The binder covers a largely helical surface of its target, a surface antigen domain-containing protein from Ruegeria, and reaches onto the neighbouring strands.

Target sequence: MRLVVAFLLAVGLFGASAEAKPLSRIIAELGLEPEDFQLMGAASRQLIVDGKPVVGRESGWENATTDSQGTVRVDAVQGDCAVLHHVIRPKGAQDPRVIGTRLCKGADGAWTLTP

Starting binder, a 94-residue minibinder: QYYFFFFDFDDEKDILNFIKVLLKEIKQQAENDPDYTDEDLKKQMKIAAKFLKLFLKKHPDSKKVKEIYKIFVKSGKDLDALKKVIKLAEKLLQ

A model of the two together, with the target as the first chain:
């Protein structure tokens, strides 16, 4: 409670600043086209089974048009959110990009990606 | 940080929310960043338009997304057009 509470408050302030990177910059930095994001989203939603994310479940996507591919795995479930781990290889890139996303359950029971 | 907003780009409600969030972030940059140019704004709005165009290719009957896309097609992709899209997206999400 002592250091953890103080740390969370401080991280929240710095985290908000660090997480303020514009969504358009994140999209451009991944090197993916809109169709790739549709496939990635669909692959992420396949990790939900009977309304629940399954830790360790993995799904892949591939777009022959853009020569891009990736995998997504559920690393953890935190309340109504799944923490997803992506490994993405855009347009034949030699080194993959690793990113995290968070897929959360909305009030209507649908899973959507949120901060 | 590993956490991002990531929307279901095949869902009408999510694409509208995505566009709203994206354009609000672009608006903040355009209004508050002295190094942010009209060309930067135009480029980022073209990216947003690509998502809408792809959605309409798969969902040609979506009247809400068509209405938003018309503003992108008819405008000079400037701050005025951006503000119109944000307001319309907010209305369509009600």
């Amino acid at each position: 409670m002592r250091l953890v509470v103080a740390f969370l408050l401080a991280v929240g302030l710095f985290g908000a600043s660090a997480e303020a990177k514009p969504l358009s910059r994140i999209i451009a930095e991944l090197g993916l086209e809109p169709e790739d994001f549709q496939l990635m989203g669909a692959a992420s939603r396949q990790l939900i089974v009977d309304g629940k994310p399954v830790v360790g479940r993995e799904s892949g996507w591939e777009n022959a048009t853009t020569d891009s591919q990736g995998t997504v795995r559920v690393d953890a479930v935190q309340g109504d959110c799944a923490v997803l781990h992506h490994v993405i290889r855009p347009k034949g890139a030699q080194d993959p990009r690793v990113i995290g996303t968070r897929l959360c359950k909305g009030a209507d029971g649908a899973w959507t990606l949120t901060p | 940080q590993y956490y991002f907003f990531f929307f279901d780009f095949d869902d009408e409600k999510d694409i509208l929310n995505f566009i709203k969030v994206l354009l609000k972030e672009i608006k903040q940059q355009a209004e508050n960043d002295p190094d942010y140019t009209d060309e930067d704004l135009k480029k980022q709005m073209k990216i947003a338009a690509k998502f809408l165009k792809l959605f309409l290719k798969k969902h040609p009957d979506s009247k809400k997304v068509k209405e938003i896309y018309k503003i992108f097609v008819k405008s000079g992709k400037d701050l005025d057009a951006l503000k119109k899209v944000i307001k319309l997206a907010e209305k369509l999400l009600q």

Initially, the binder's first helix lies against target P22, L23, S24 and I27, its second reaches S24, I27, P34, E35 and F37, and its N-terminal loop extends toward L113. All structures and effects described here are computed, and none has been confirmed by experiment. Each variant is compared with its parent, the best design up to that point.

## Variant 1: I47→Q

Binding after I47→Q is predicted to be better than that of the starting design. I47, in the second helix, has no stable contact, and glutamine only grazes target I27 and A28. Elsewhere, binder L22 gains packing on target I27 and binder K58 hydrogen-bonds to target Q38, while binder Q44 stops packing on target S24. The benefit may therefore be indirect. Q47 is carried forward.

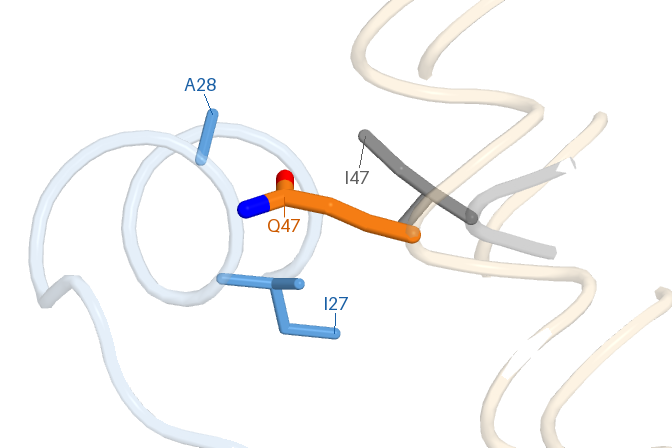
I47→Q near target I27 and A28, with the old side chain in gray, the new one in orange and target residues in blue. Dashes in these pictures mark polar contacts in a single prediction; some don't hold up in repeat predictions, and the text doesn't count them.

## Variant 2: E25→D

With E25→D, the binder is expected to bind about as strongly as the parent. E25, in the first helix, packs on target P22 and L23 and hydrogen-bonds to the L23 and S24 backbone, where a target helix begins. Aspartate keeps only the P22 packing and the L23 bond. Helix starts generally welcome negative charge, which may explain why the shorter acid suffices. The parent is retained.

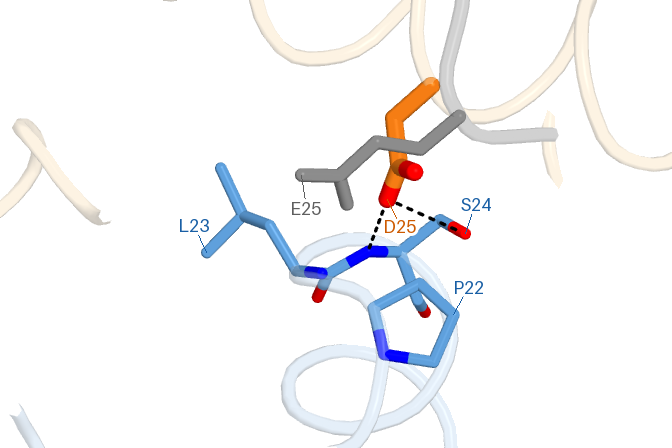
E25→D beside target P22, L23 and S24.

## Variant 3: F6→T + L22→E + Q44→R

F6→T + L22→E + Q44→R is a large predicted loss for binding, and the variant cannot be placed reliably on the target. In the parent, F6 packs on target R45 and L103, L22 packs on target L23, S24 and I27, and Q44 hydrogen-bonds to the S24 backbone. Stripping out two hydrophobic side chains is a plausible cause, but the three effects cannot be separated.

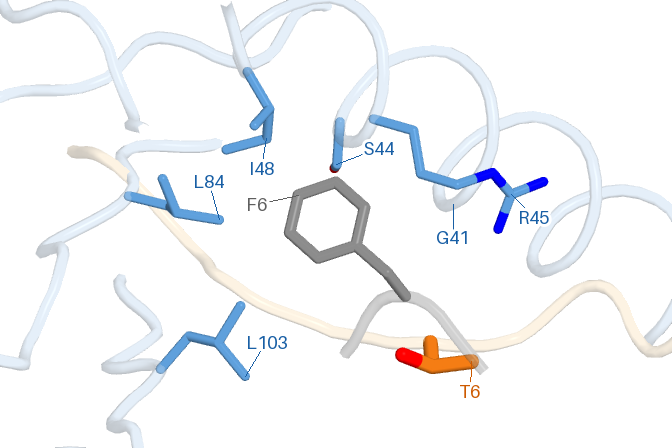
F6→T, overlaid on the parent's pose, near target G41, R45, I48 and L103.

## Variant 4: F4→N

For F4→N, predicted binding improves. Loop residue F4 packs on target L23, T112 and L113, whereas asparagine makes no lasting contact. The pose shifts: binder F5 gains target T101 and L103, binder F7 gains target F37, and binder F9 loses F37 and Q38. Removing one ring may let its neighbours settle more favourably. N4 joins the parent.

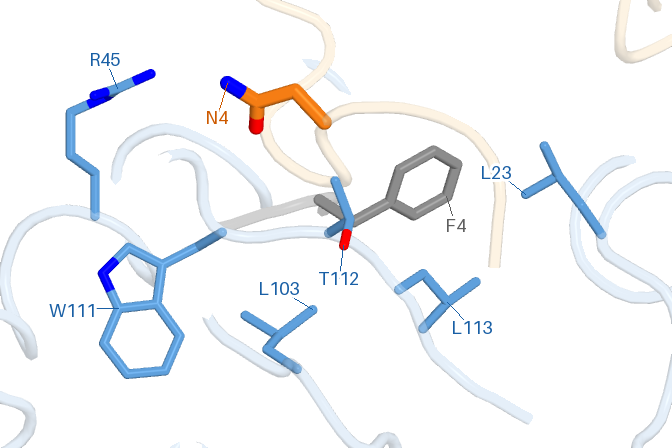
F4→N with target L23, W111, T112 and L113.

## Variant 5: E25→T + D40→Y

The E25→T + D40→Y variant loses modelled affinity and is set aside. Threonine gives up the hydrogen bonds of E25 to target L23 and S24, and only brushes P22 and S24. In the second helix, D40 scarcely reaches target R25, while tyrosine packs on target A28 and hydrogen-bonds to target E29. The loss at the helix start may outweigh these additions, although neither mutation is tested alone.

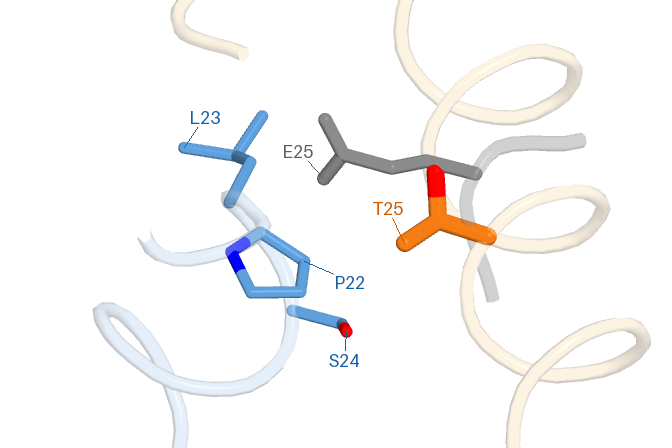
E25→T beside target P22, L23 and S24.

## Variant 6: F7→L + Q28→T + Q29→S

Weaker binding is computed for F7→L + Q28→T + Q29→S. Loop residue F7 packs on target F37 and Q38 and hydrogen-bonds to Q38 through its backbone; leucine makes only marginal contact with target Q38 and R45. Serine loses the bonds from binder Q29 to target S24 and R25, and binder position 28 has no stable contact either way. Shortening either contacting side chain could account for the decline. The parent stands.

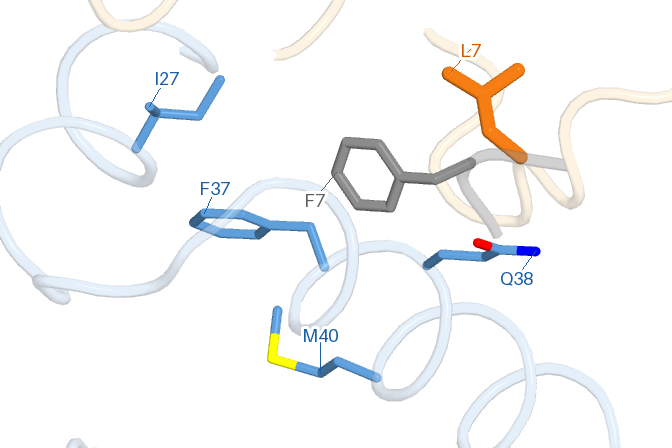
F7→L near target I27, F37 and Q38.

## Variant 7: Q1→L

Predicted binding after Q1→L is on par with that of the parent, which is kept. The terminal glutamine only skims target T112, and leucine finds no stable partner, so the added hydrophobicity apparently goes unused.

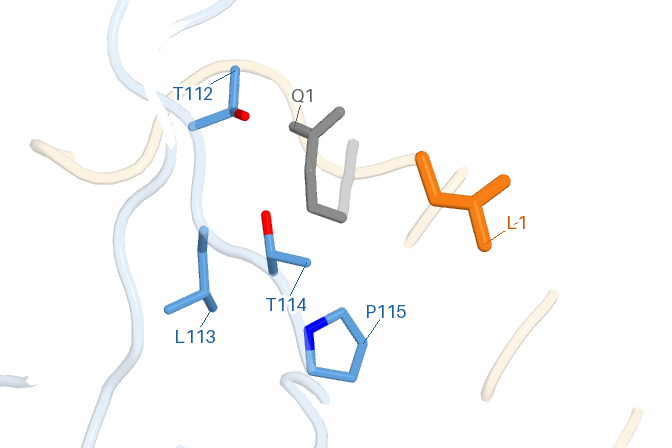
Q1→L near target T112, L113, T114 and P115.

## Variant 8: Q29→V + F51→K

Given Q29→V + F51→K, the binder is expected to bind far less strongly, and no dependable pose emerges. Valine cannot reproduce the side-chain hydrogen bonds from Q29 to target S24 and R25. Lysine puts a charge where F51, in the second helix, packs on hydrophobic target I27, P34 and F37. Both changes could contribute, and neither is kept.

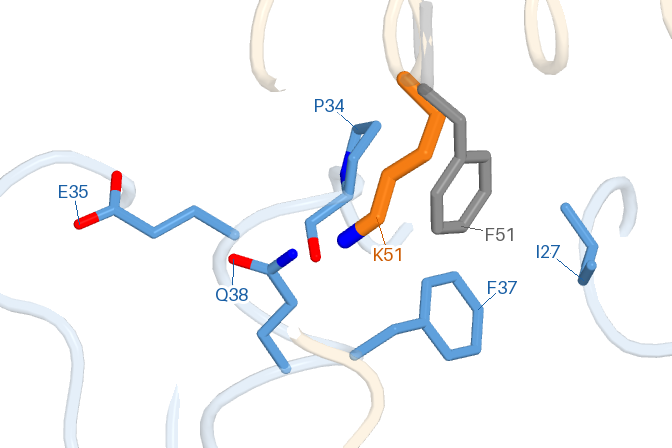
F51→K, overlaid on the parent's pose, facing target I27, P34 and F37.

## Variant 9: I26→V

I26→V is roughly neutral for predicted binding. I26, in the first helix, packs on target S24; the smaller valine hardly reaches it, while binder Q44 gains a hydrogen bond to the S24 backbone. The isoleucine contact seems to matter little, and the parent is unchanged.

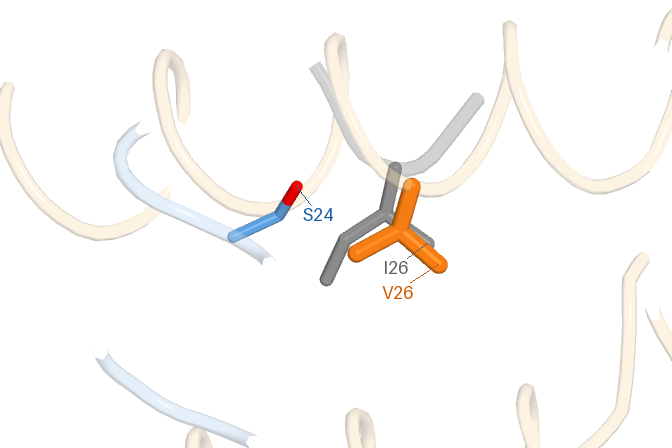
I26→V beside target S24.

## Variant 10: F9→I

With F9→I, modelled binding deteriorates. Isoleucine packs on target Q38, which F9 only grazes, but the pose shifts. Binder F6 trades target R45 and W111 for L113, binder F7 loses target F37, and binder Q29 gains packing on target R25. F9 may thus help to position the loop's other aromatic residues, and it stays.

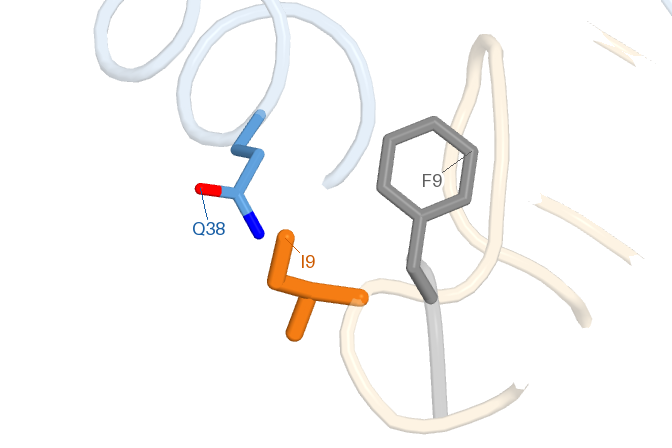
F9→I beside target Q38.

## Variant 11: F5→P + Q29→E

The F5→P + Q29→E variant gains predicted affinity. F5 packs on target T101, L103 and L113; proline loses T101 but adds W111 and T112, and may also stiffen the loop. At binder position 29, hydrogen bonds to target S24 and R25 give way to a salt bridge with R25, a natural partner for glutamate. Either mutation could be responsible, and both are carried forward.

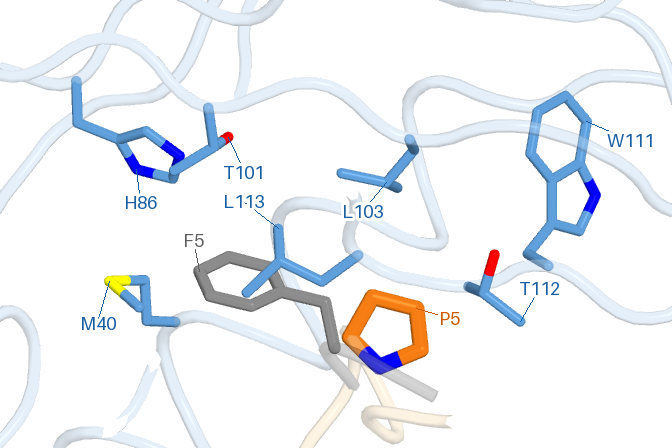
F5→P among target T101, L103, W111, T112 and L113.

## Variant 12: Y3→R + K42→L + Q44→E

Tighter binding is computed for Y3→R + K42→L + Q44→E. Y3 packs on target L23 and L113 and forms a backbone hydrogen bond with L113. Arginine instead makes a salt bridge with target D108, while binder Y2 takes over the L23 packing and the L113 bond. E44 keeps the packing of Q44 on target A28 and adds a hydrogen bond to S24 and a salt bridge with R25. Binder position 42 has no stable contact before or after. Better charge pairing is a likely explanation, though no mutation is isolated. All three enter the parent.

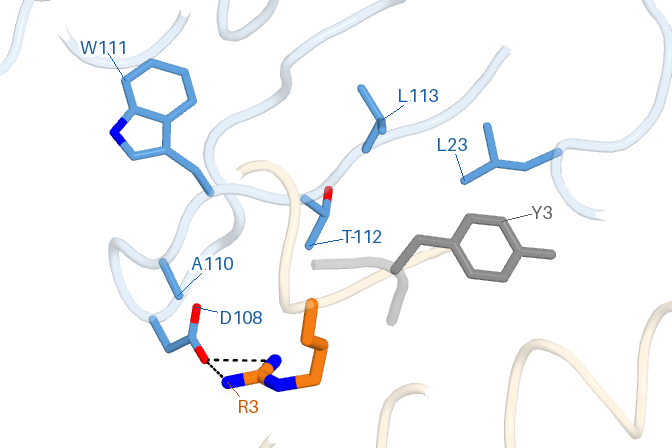
Y3→R with target L23, D108 and L113.

## Variant 13: E25→F

Binding after E25→F is predicted to be worse than that of the parent. Phenylalanine packs on target P22 and L23 but cannot make the hydrogen bonds of E25 to the L23 and S24 backbone or the S24 side chain. Packing appears to be a poor substitute for an acid here, and E25 remains.

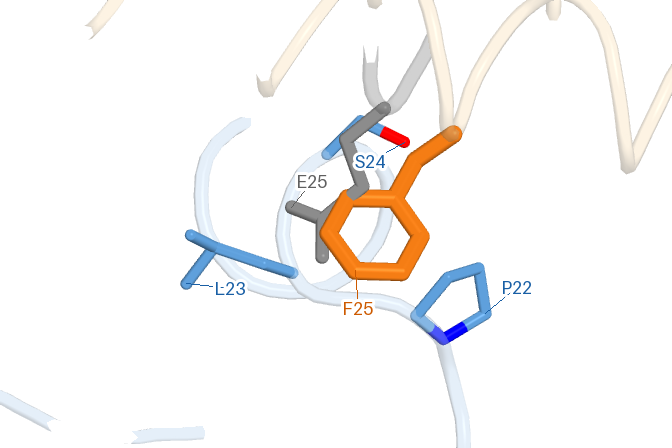
E25→F beside target P22, L23 and S24.

## Variant 14: F9→E + E29→D + Y36→I

Carrying F9→E + E29→D + Y36→I, the binder is expected to bind much less strongly. E9 gains packing and a hydrogen bond with target Q38. D29 keeps the salt bridge to target R25 but loses P22 and S24, and I36 loses the faint R25 contact of Y36. The N-terminal loop also rearranges, with binder Y2 leaving target L23 and L113, and binder P5 leaving W111. As with F9→I, replacing F9 may unsettle the loop, but the cause is unresolved. The variant is dropped.

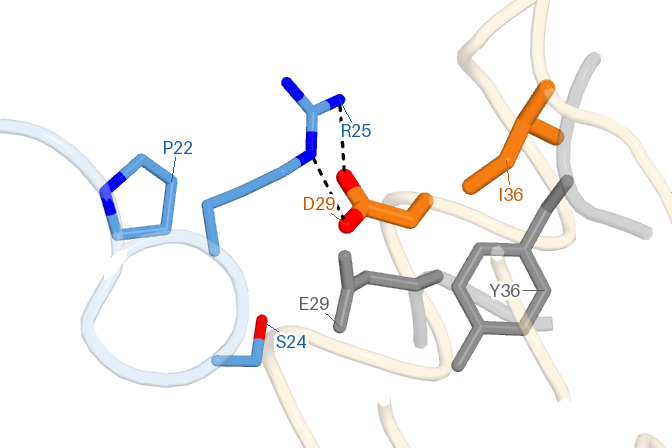
E29→D and Y36→I near target P22, S24 and R25.

## Variant 15: E25→Q

E25→Q is a predicted loss for binding and is not adopted. Glutamine keeps the packing on target P22 and the bonds to the L23 and S24 backbone, losing only its other contacts with S24. Aspartate was tolerated in an earlier parent despite losing its bond to S24, so the missing negative charge is the likelier explanation.

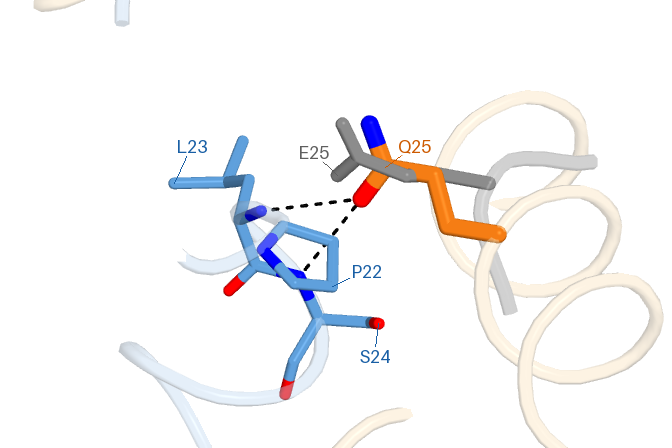
E25→Q beside target P22, L23 and S24.

## Variant 16: F51→S

For F51→S, predicted binding deteriorates sharply, leaving no credible pose. Serine is too small and polar to replace the ring against target I27, P34 and F37. This single mutation points to F51 as an anchor and suggests that F51→K could alone explain variant 8. F51 is retained.

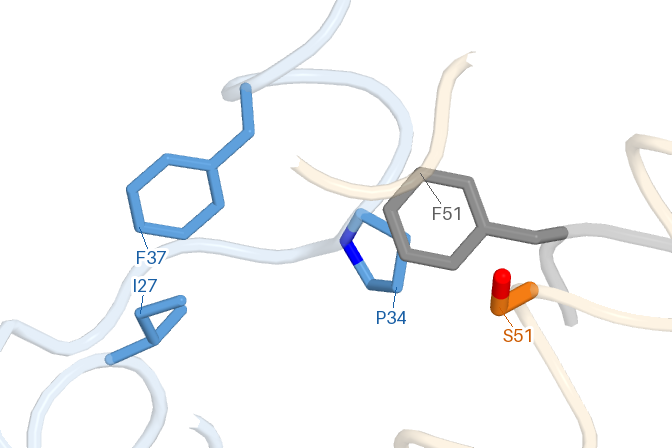
F51→S facing target I27, P34 and F37.

## Variant 17: P5→D + L22→M + Q47→D

The P5→D + L22→M + Q47→D variant loses much of its modelled affinity, and its placement is uncertain. In the parent, P5 packs on target L103, W111, T112 and L113, and L22 on target S24. Q47 by now packs on target I27 and A28 and hydrogen-bonds to the I27 and L32 backbone. Aspartate would suit neither the hydrophobic patch nor the donor role that Q47 probably plays, but individual effects are unknown. The parent is kept.

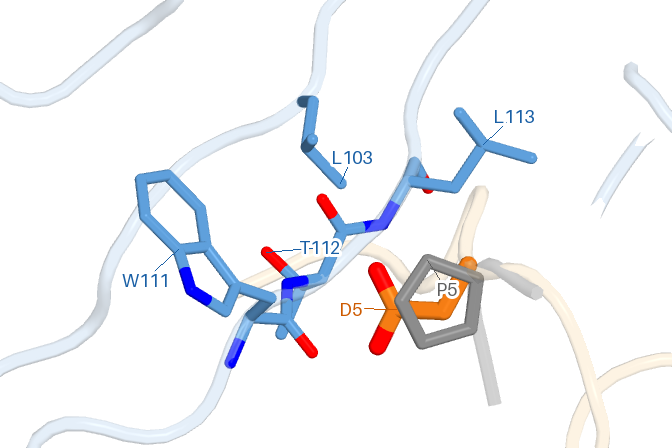
P5→D, overlaid on the parent's pose, near target L103, W111, T112 and L113.

## Variant 18: F6→H + I26→V + E44→K

Far weaker binding is computed for F6→H + I26→V + E44→K. F6 packs among target G41, S44, R45, I48, L103 and W111, whereas histidine only brushes T112 and L113. Lysine loses the bonds from binder E44 to target S24 and R25, and may be repelled by R25. The pose shifts, breaking the salt bridge from binder R3 to target D108. Binder position 26 only grazes S24 either way, and I26→V was neutral earlier, so the other two mutations are the likelier causes. None is kept.

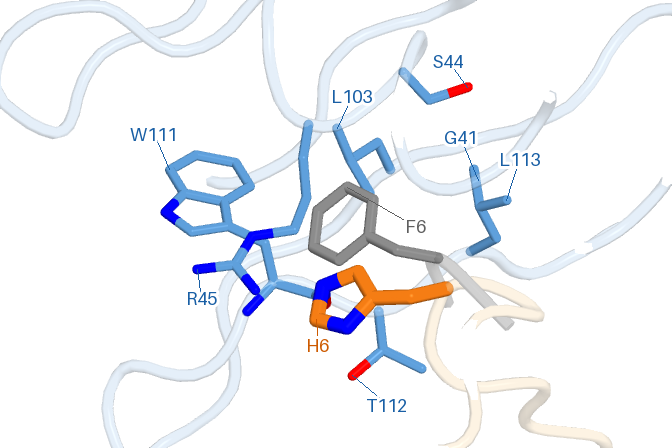
F6→H with target G41, S44, R45, L103 and W111.

## Final design and target preferences

Variant 12 is the best design overall. It carries Y3→R + F4→N + F5→P + Q29→E + K42→L + Q44→E + I47→Q and is predicted to bind far better than the starting design, with a confidently modelled interface.

Final sequence: QYRNPFFDFDDEKDILNFIKVLLKEIKQEAENDPDYTDEDLLKEMKQAAKFLKLFLKKHPDSKKVKEIYKIFVKSGKDLDALKKVIKLAEKLLQ

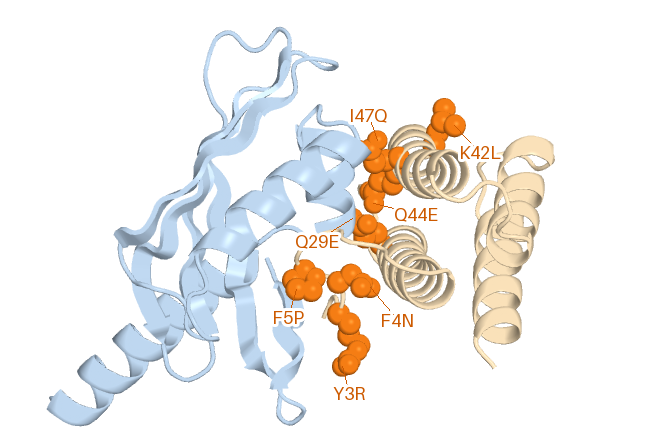
The final complex, with the target in pale blue, the binder in pale orange and side chains that differ from the start as orange spheres.

The predictions favour a large hydrophobic ring at binder position 51, against target I27, P34 and F37, and an acid at binder position 25, where the target helix begins at L23 and S24. Glutamine is preferred to isoleucine at binder position 47. In the binder's loop, asparagine is preferred to phenylalanine at position 4, and phenylalanine to isoleucine at position 9, although neither preferred residue makes much direct contact.

Combined mutations give less certain support for binder F6 between target G41 and W111, binder F7 on target F37 and Q38, and binder P5 on the strands around target L103 and L113. The same caveat applies to glutamates at binder positions 29 and 44, which pair with target R25, and to binder R3, which pairs with target D108.

The predictions argue against small polar replacements for binder F51 and uncharged residues at position 25, and more tentatively against polar residues at position 6 or positive ones at position 44. They also caution against judging a mutation by its own contacts, because a local gain can come with the displacement of neighbouring aromatic residues.